User: The target is a RAMA domain-containing protein from Planctomycetota.

Target sequence: MTTTDLLKRLEDRPFKPFRLHLSDGSRLDVTNAGMFVVGEDSAVLPSVWATDDEGRRYAKHWRTIALAHVVQFGDIDETVEGKRRKRK

Starting minibinder sequence: SEEEEREELIARHFLRKAGPYKREFKRFLKRALEDPALVRDLIRFLAKHPELQGIAPVMAHELGGRPEKRRRMFRVLRRLFELIEEEEEEEQ

Modelled complex:
Amino acid sequence: MTTTDLLKRLEDRPFKPFRLHLSDGSRLDVTNAGMFVVGEDSAVLPSVWATDDEGRRYAKHWRTIALAHVVQFGDIDETVEGKRRKRK
Amino acid sequence: SEEEEREELIARHFLRKAGPYKREFKRFLKRALEDPALVRDLIRFLAKHPELQGIAPVMAHELGGRPEKRRRMFRVLRRLFELIEEEEEEEQ
């Protein structure tokens, strides 16, 4: 997996949500292109959301990820939970 | 080259996020490219606009790194400036 491949996925129109698989076995979902910002060897996404006095959501804290720790990324399999018995 | 392709893609990634702030972003970019000490003003500008907030920590992280990382990020910023200028010319 390369930084270039990740950046090309973010350019897809329409945007298609995807899941990052990290080297520690954890998974992170990118469900909105606006929430994910990618640099040369790092990326950030919101870690804590808050609501202002007018009800608007904003990112209070950002989580930084070293891209070297991203093993792979791919589509989110939305048929996994509770829907397996309903095949196409 | 692969490095140039990656820098181009990152610049376009930032451009897409700039949204309605492209002209203001361009002004801060120009100042920072002419005088690296003014990067702090660019970062402050990015941090105060919700749509741009994620760029500020990425940029700060990479500009705070080794000299090679700093130089690569400045190439991204120069390319971003050029892309904004290209969009303005296409709109005329």

Reply: Every structure and change in binding described here is a computed prediction, not a measurement.

User: What does E62Y do in the binder's helix 4?

Reply: Glu62 lies against the target's Gly39 and Glu40 and hydrogen bonds to Ser42 and the backbone of Glu40 and Asp41, despite sharing Asp41's charge. With tyrosine, predicted binding is unchanged. Tyr62 keeps only the packing and backbone bond with Glu40, so relief from repulsion may offset the lost bonds. The starting design remains the baseline.

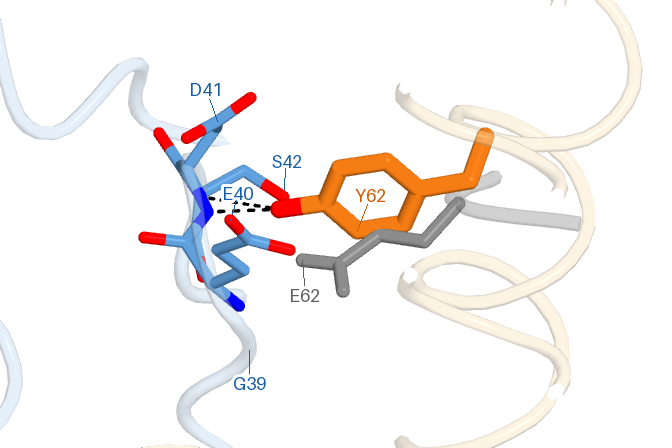
E62Y beside target Gly39, Glu40, Asp41 and Ser42, with the old side chain gray, the new one orange and target residues blue. These views use one predicted model apiece and draw its polar contacts as dashes; the discussion ignores those that don't recur across predictions.

User: What about P57I, in the same helix?

Reply: Pro57 rests on Val44, in a target strand. This mutant is far more likely to bind, by the model, and becomes the baseline. Ile57 holds Val44 and also reaches the target's Trp62. It probably covers this hydrophobic patch better, and replacing proline may also steady the helix.

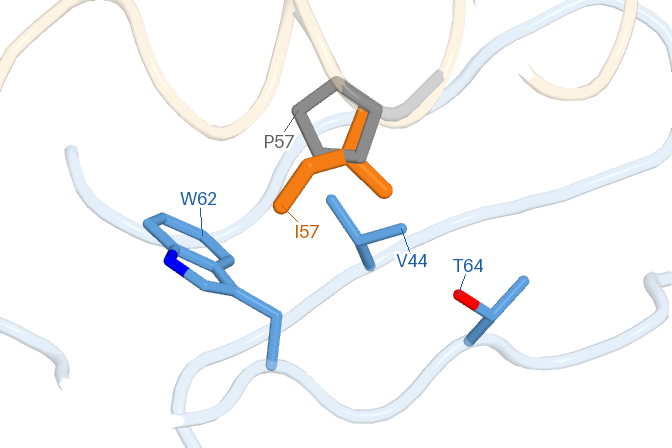
P57I with target Val44, Trp62 and Thr64.

User: How does K17W fare in helix 1?

Reply: Lys17 touches the target's Val37 and hydrogen bonds to the backbone of Ala33, Gly34 and Phe36. Predicted binding is sharply reduced, so lysine stays. Trp17 packs against Gly34, Phe36 and Val37 but makes none of those bonds. The backbone carbonyls here seem to need lysine's flexible donor more than a large ring.

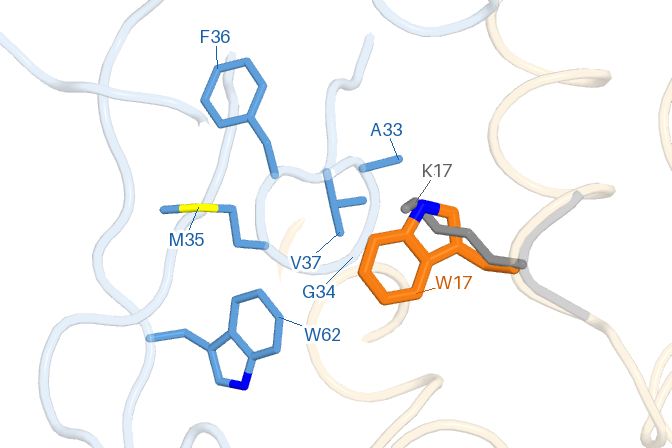
K17W with target Ala33 through Val37 and Trp62.

User: And L9I, also in helix 1?

Reply: Leu9 nestles against Thr4, Leu7 and Lys8 on a target helix. The substitution is computed to be strongly unfavorable and is dropped. Ile9 touches only Leu7. The two side chains are the same size, but isoleucine branches nearer the backbone and apparently cannot span the same surface.

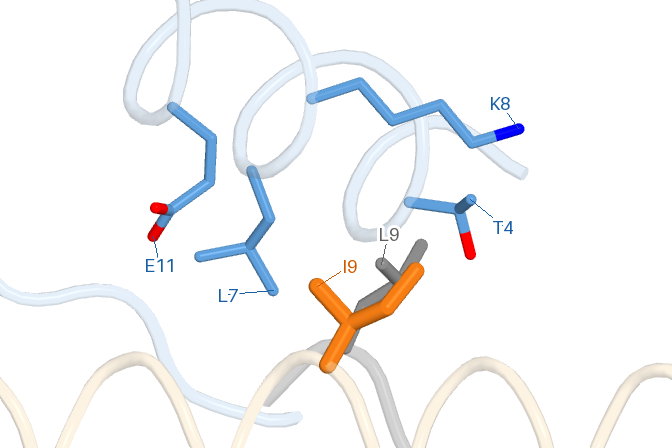
L9I with target Thr4, Leu7, Lys8 and Glu11.

User: What happens with G54S in helix 4?

Reply: Gly54 only grazes the target's Val37, Val44 and Trp62. The mutant is much less likely to bind, by the model, and glycine is kept. The prediction gives no reliable placement for this mutant, so there are no new contacts to interpret. One possibility is that a side chain here hinders the helix's close approach.

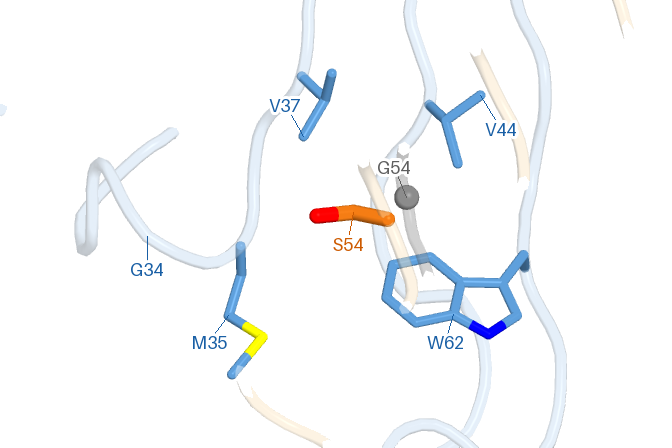
G54S with target Gly34, Met35, Val37, Val44 and Trp62.

User: How about H13Q in helix 1?

Reply: His13 contacts the target's Leu7, Val37 and Val38 and hydrogen bonds to the Val38 backbone. Predicted binding is improved, and Gln13 joins Ile57 in the baseline. Glutamine keeps that bond and the contacts with both valines. The contacts alone do not explain the gain, though a flexible amide may make the bond more easily than a ring.

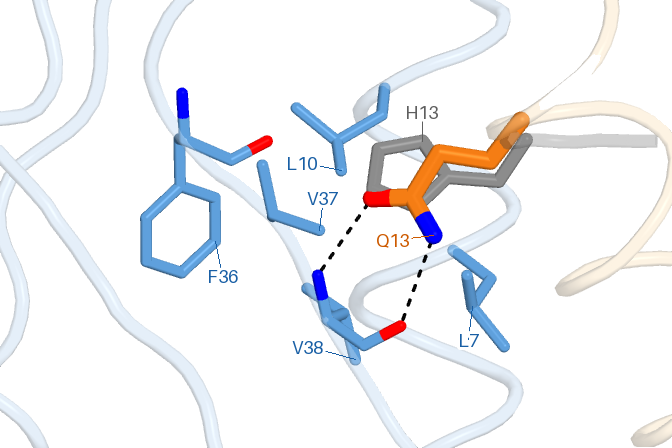
H13Q with target Leu7, Leu10, Phe36, Val37 and Val38.

User: What does H61I do in helix 4?

Reply: His61 has only glancing contact with the target's Asp41 and Ser42. The substitution is computed to be favorable and is carried into the baseline. Ile61 packs against the target's Thr64, plausibly extending the nonpolar face that includes the binder's Ile57. The binder's Glu62 also no longer sits close to the like-charged Asp41, which may help.

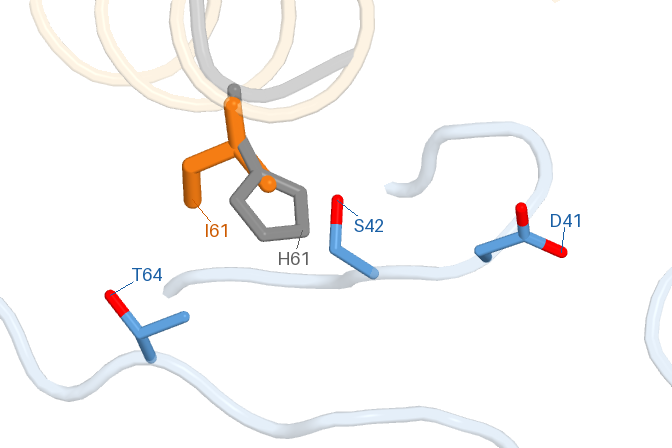
H61I with target Asp41, Ser42 and Thr64.

User: And E7T in helix 1?

Reply: The binder's Glu7 sits near another negative charge, the target's Glu40. Predicted binding stays about the same, and so does the baseline. Thr7 hardly reaches Glu40, removing the repulsion, but the binder's Arg6 loses its packing there and Arg72 its salt bridge. These effects may cancel.

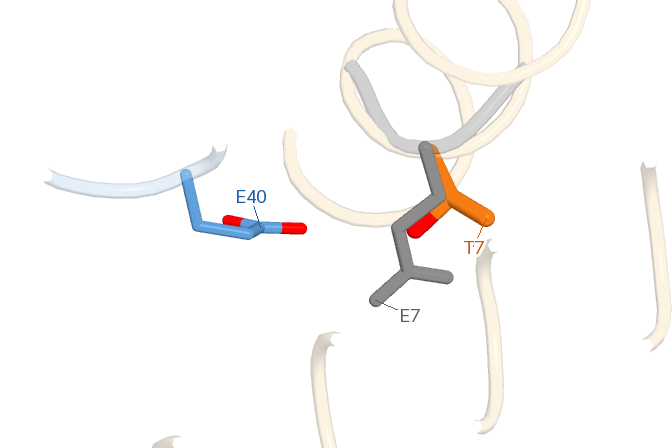
E7T with target Glu40.

User: What about R16K, further along that helix?

Reply: Arg16 forms a salt bridge with the target's Glu11 and lies near the target's positive Arg13. The mutant is about as likely to bind, by the model, and is not adopted. Lys16 loses the bridge while remaining near Arg13, which suggests this ion pair contributes little.

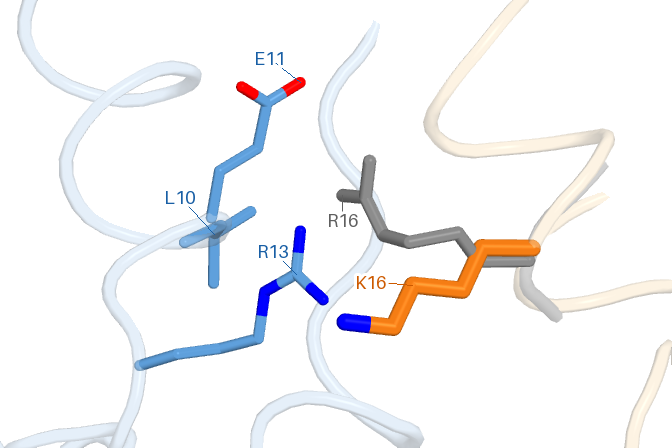
R16K with target Leu10, Glu11 and Arg13.

User: How does V58I fare in helix 4?

Reply: Val58 sits on the target's Val37 and Val44. The substitution is computed to be neutral, and valine stays. Ile58 keeps both contacts and adds Gly39, Ser42 and Ala43, but the binder's Ile61 comes off Thr64 and Lys17 off Gly34. The extra bulk seems to trade one set of contacts for another.

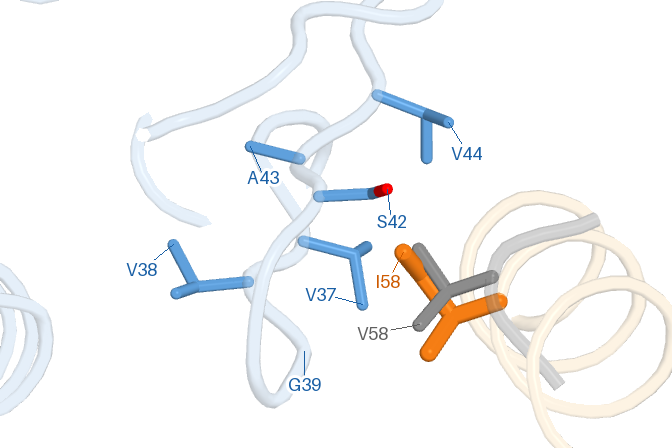
V58I with target Val37, Val38, Gly39, Ser42, Ala43 and Val44.

User: And I55K, in the same helix?

Reply: Ile55 just brushes the target's Val37. Predicted binding is reduced, so the baseline keeps isoleucine. Lys55 is equally marginal at the interface, but the binder's Lys17 loses its bond to Ala33 and its contact with Gly34, and Arg16 loses its bridge to Glu11. The effect looks indirect, perhaps through the way helix 4 supports helix 1.

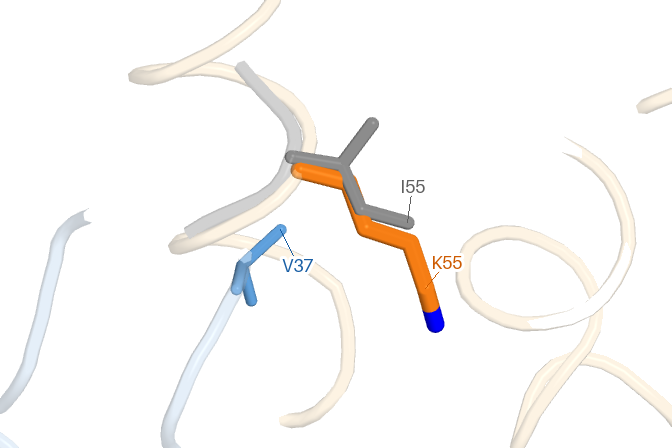
I55K with target Val37.

User: What does G54L do?

Reply: The binder's Gly54 leaves little more than backbone facing the target's Val37, Val44 and Trp62. Leucine is computed to be unfavorable and is set aside. Leu54 contacts the target's Met35, Val37 and Pro46, and the binder's Pro50 and Gln53 find new partners. However, Gln53 leaves Trp62 and Lys17 leaves Gly34, suggesting that making room for a side chain shifts the helix at a cost.

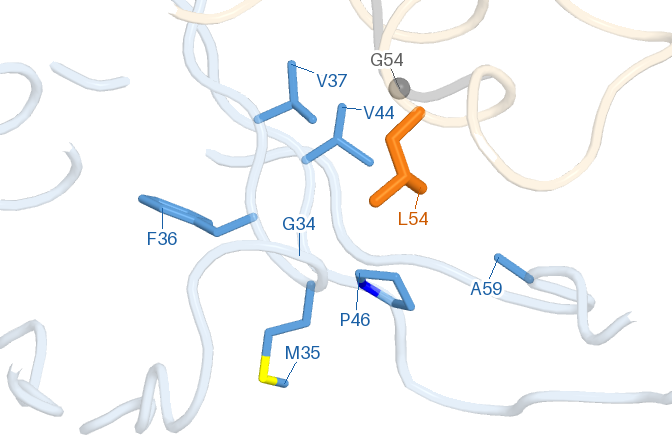
G54L with target Gly34 through Val37, Val44, Pro46 and Ala59.

User: How about E5D in helix 1?

Reply: Glu5 makes a salt bridge with the target's Lys8. Predicted binding is essentially unchanged, and Glu5 stays. The shorter Asp5 has no persistent contact with the target, so this bridge appears dispensable, as solvent-exposed ones often are.

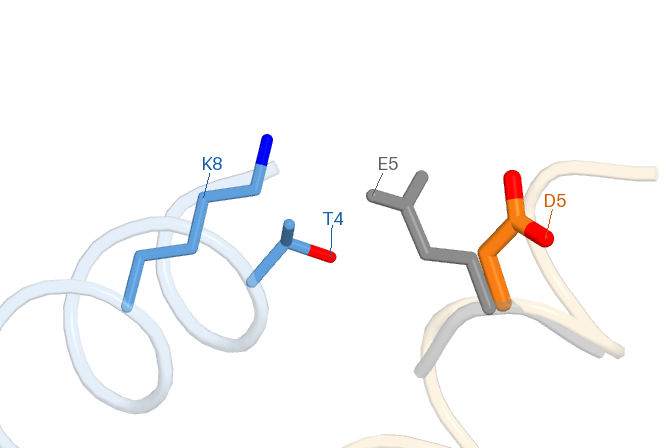
E5D with target Thr4 and Lys8.

User: What happens with Q13F?

Reply: In the current baseline, Gln13 touches the target's Leu7, Val37 and Val38 and hydrogen bonds to the Val38 backbone. The mutant is far less likely to bind, by the model, and is discarded. Phe13 keeps the packing and adds Leu10, but its ring cannot make the bond. It probably leaves a backbone polar group covered without a partner. The binder's Lys17 also trades its bond to Phe36 for one to Gly34.

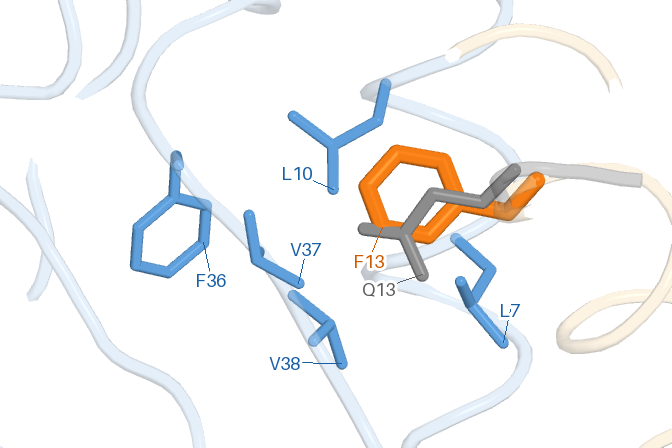
Q13F with target Leu7, Leu10, Phe36, Val37 and Val38.

User: And E62K?

Reply: The binder's Glu62 lies along the target's Gly39 and Glu40, bonding to the backbone from Glu40 to Ser42 and to the Ser42 side chain. Reversing the charge is computed to be neutral, so the baseline stands. Lys62 forms salt bridges with Glu40 and Asp41 but gives up the hydrogen bonds, while the binder's Ile61 and Lys69 lose their packing on Thr64 and Asp41. The exchange appears roughly even.

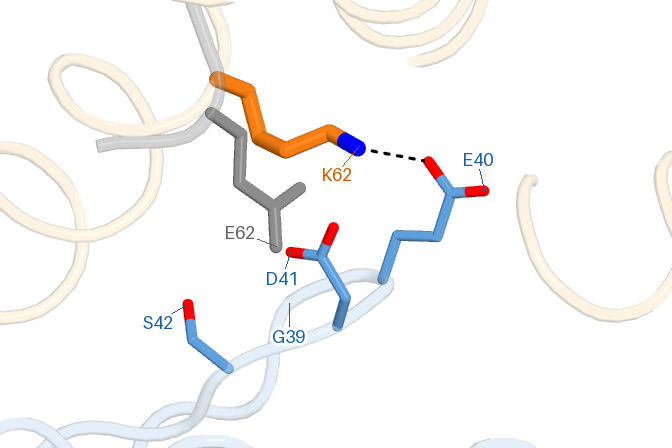
E62K with target Gly39, Glu40, Asp41 and Ser42.

User: What about R72K in helix 5?

Reply: Arg72 leans on the target's Glu40 and forms a salt bridge with it. Predicted binding holds steady, and arginine is retained. Lys72 makes the same contacts, so either positive side chain seems to serve.

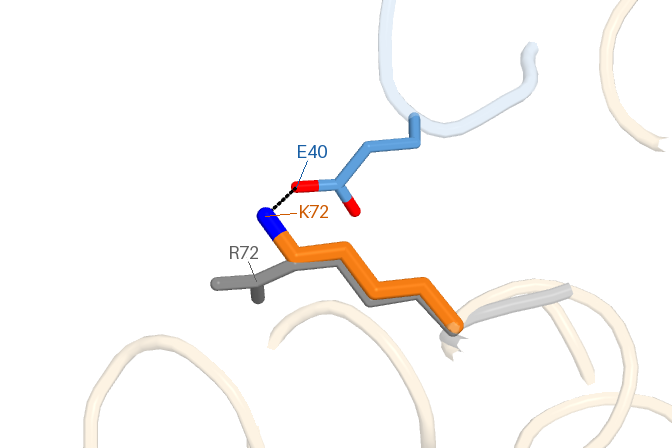
R72K with target Glu40.

User: How does Q13M fare?

Reply: Gln13 combines packing against the target's Leu7, Val37 and Val38 with its bond to the Val38 backbone. With methionine, predicted binding is reduced, and glutamine stays. Met13 is similar in length and touches the same residues but lacks the bond. Together with phenylalanine, this suggests that the hydrogen bond matters and that a rigid ring copes worse without it.

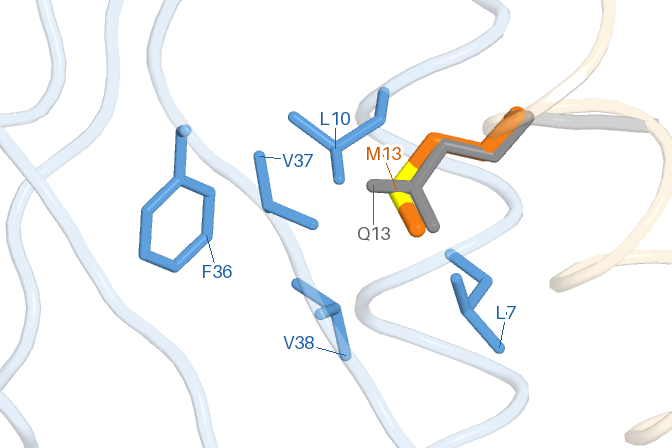
Q13M with target Leu7, Leu10, Phe36, Val37 and Val38.

User: What does E62R do?

Reply: Glu62 packs against the target's Gly39 and Glu40 and hydrogen bonds along the stretch from Glu40 to Ser42. The mutant is no more or less likely to bind, by the model, leaving the baseline as it is. Like lysine, Arg62 swaps those bonds for salt bridges to Glu40 and Asp41, with the same lost packing at the binder's Ile61 and Lys69. This position evidently accommodates quite different chemistries.

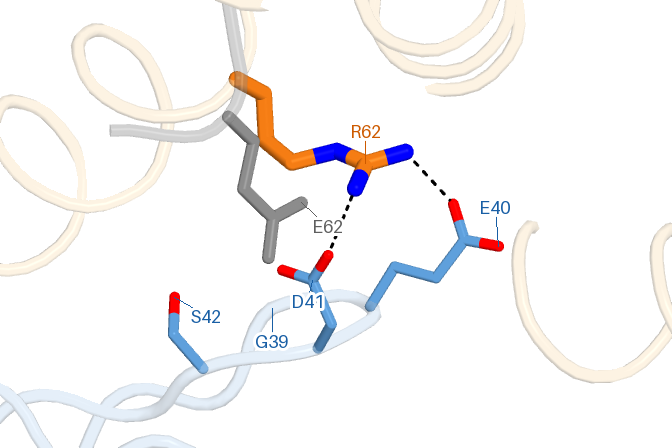
E62R with target Gly39, Glu40, Asp41 and Ser42.

User: And G54V?

Reply: Gly54 makes only faint contact with the target's Val37, Val44 and Trp62. Valine is computed to be strongly unfavorable, so glycine remains. Val54 packs against both target valines, yet the binder's Gln53 again leaves Trp62 and Lys17 leaves Gly34. Serine, leucine and valine all fall short, which points to a need for close approach. Size alone cannot explain it, since leucine, the largest, costs least.

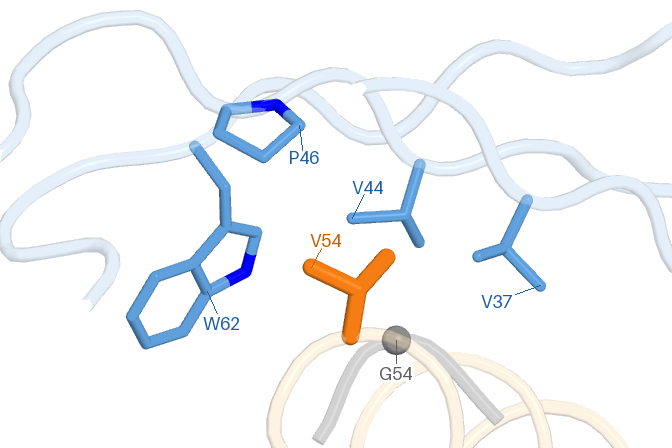
G54V with target Val37, Val44, Pro46 and Trp62.

User: Which design is best overall, and what does this target want?

Reply: The best design carries P57I, H13Q and H61I. Its predicted binding is greatly improved over the start, and its interface is modelled with confidence.

Best sequence: SEEEEREELIARQFLRKAGPYKREFKRFLKRALEDPALVRDLIRFLAKHPELQGIAIVMAIELGGRPEKRRRMFRVLRRLFELIEEEEEEEQ

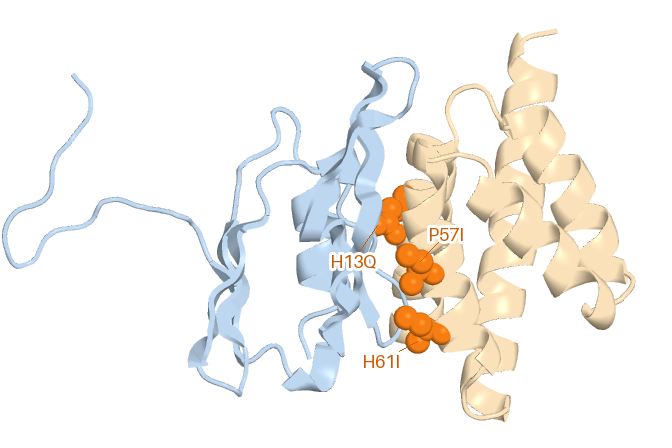
The whole final complex, with the target pale blue, the binder pale orange and side chains that differ from the start as orange spheres.

The predictions favor a nonpolar face on the binder's helix 4: Ile57 against the target's Val44 and Trp62, valine or isoleucine at 58 against Val37 and Val44, and Ile61 against Thr64. They favor keeping glycine at binder position 54 and isoleucine over lysine at 55.

On helix 1, they favor Leu9 against the target's helix and side chains that can hydrogen bond to exposed target backbone: Gln13 for Val38, and Lys17 for the stretch from Ala33 to Phe36. The charged and polar contacts at binder positions 5, 7, 16, 62 and 72 tolerate the substitutions tried, with no predicted gain.

The things to avoid, by the model, are a side chain at 54, branching near the backbone at 9, and trading the backbone hydrogen bonds at 13 or 17 for hydrophobic packing.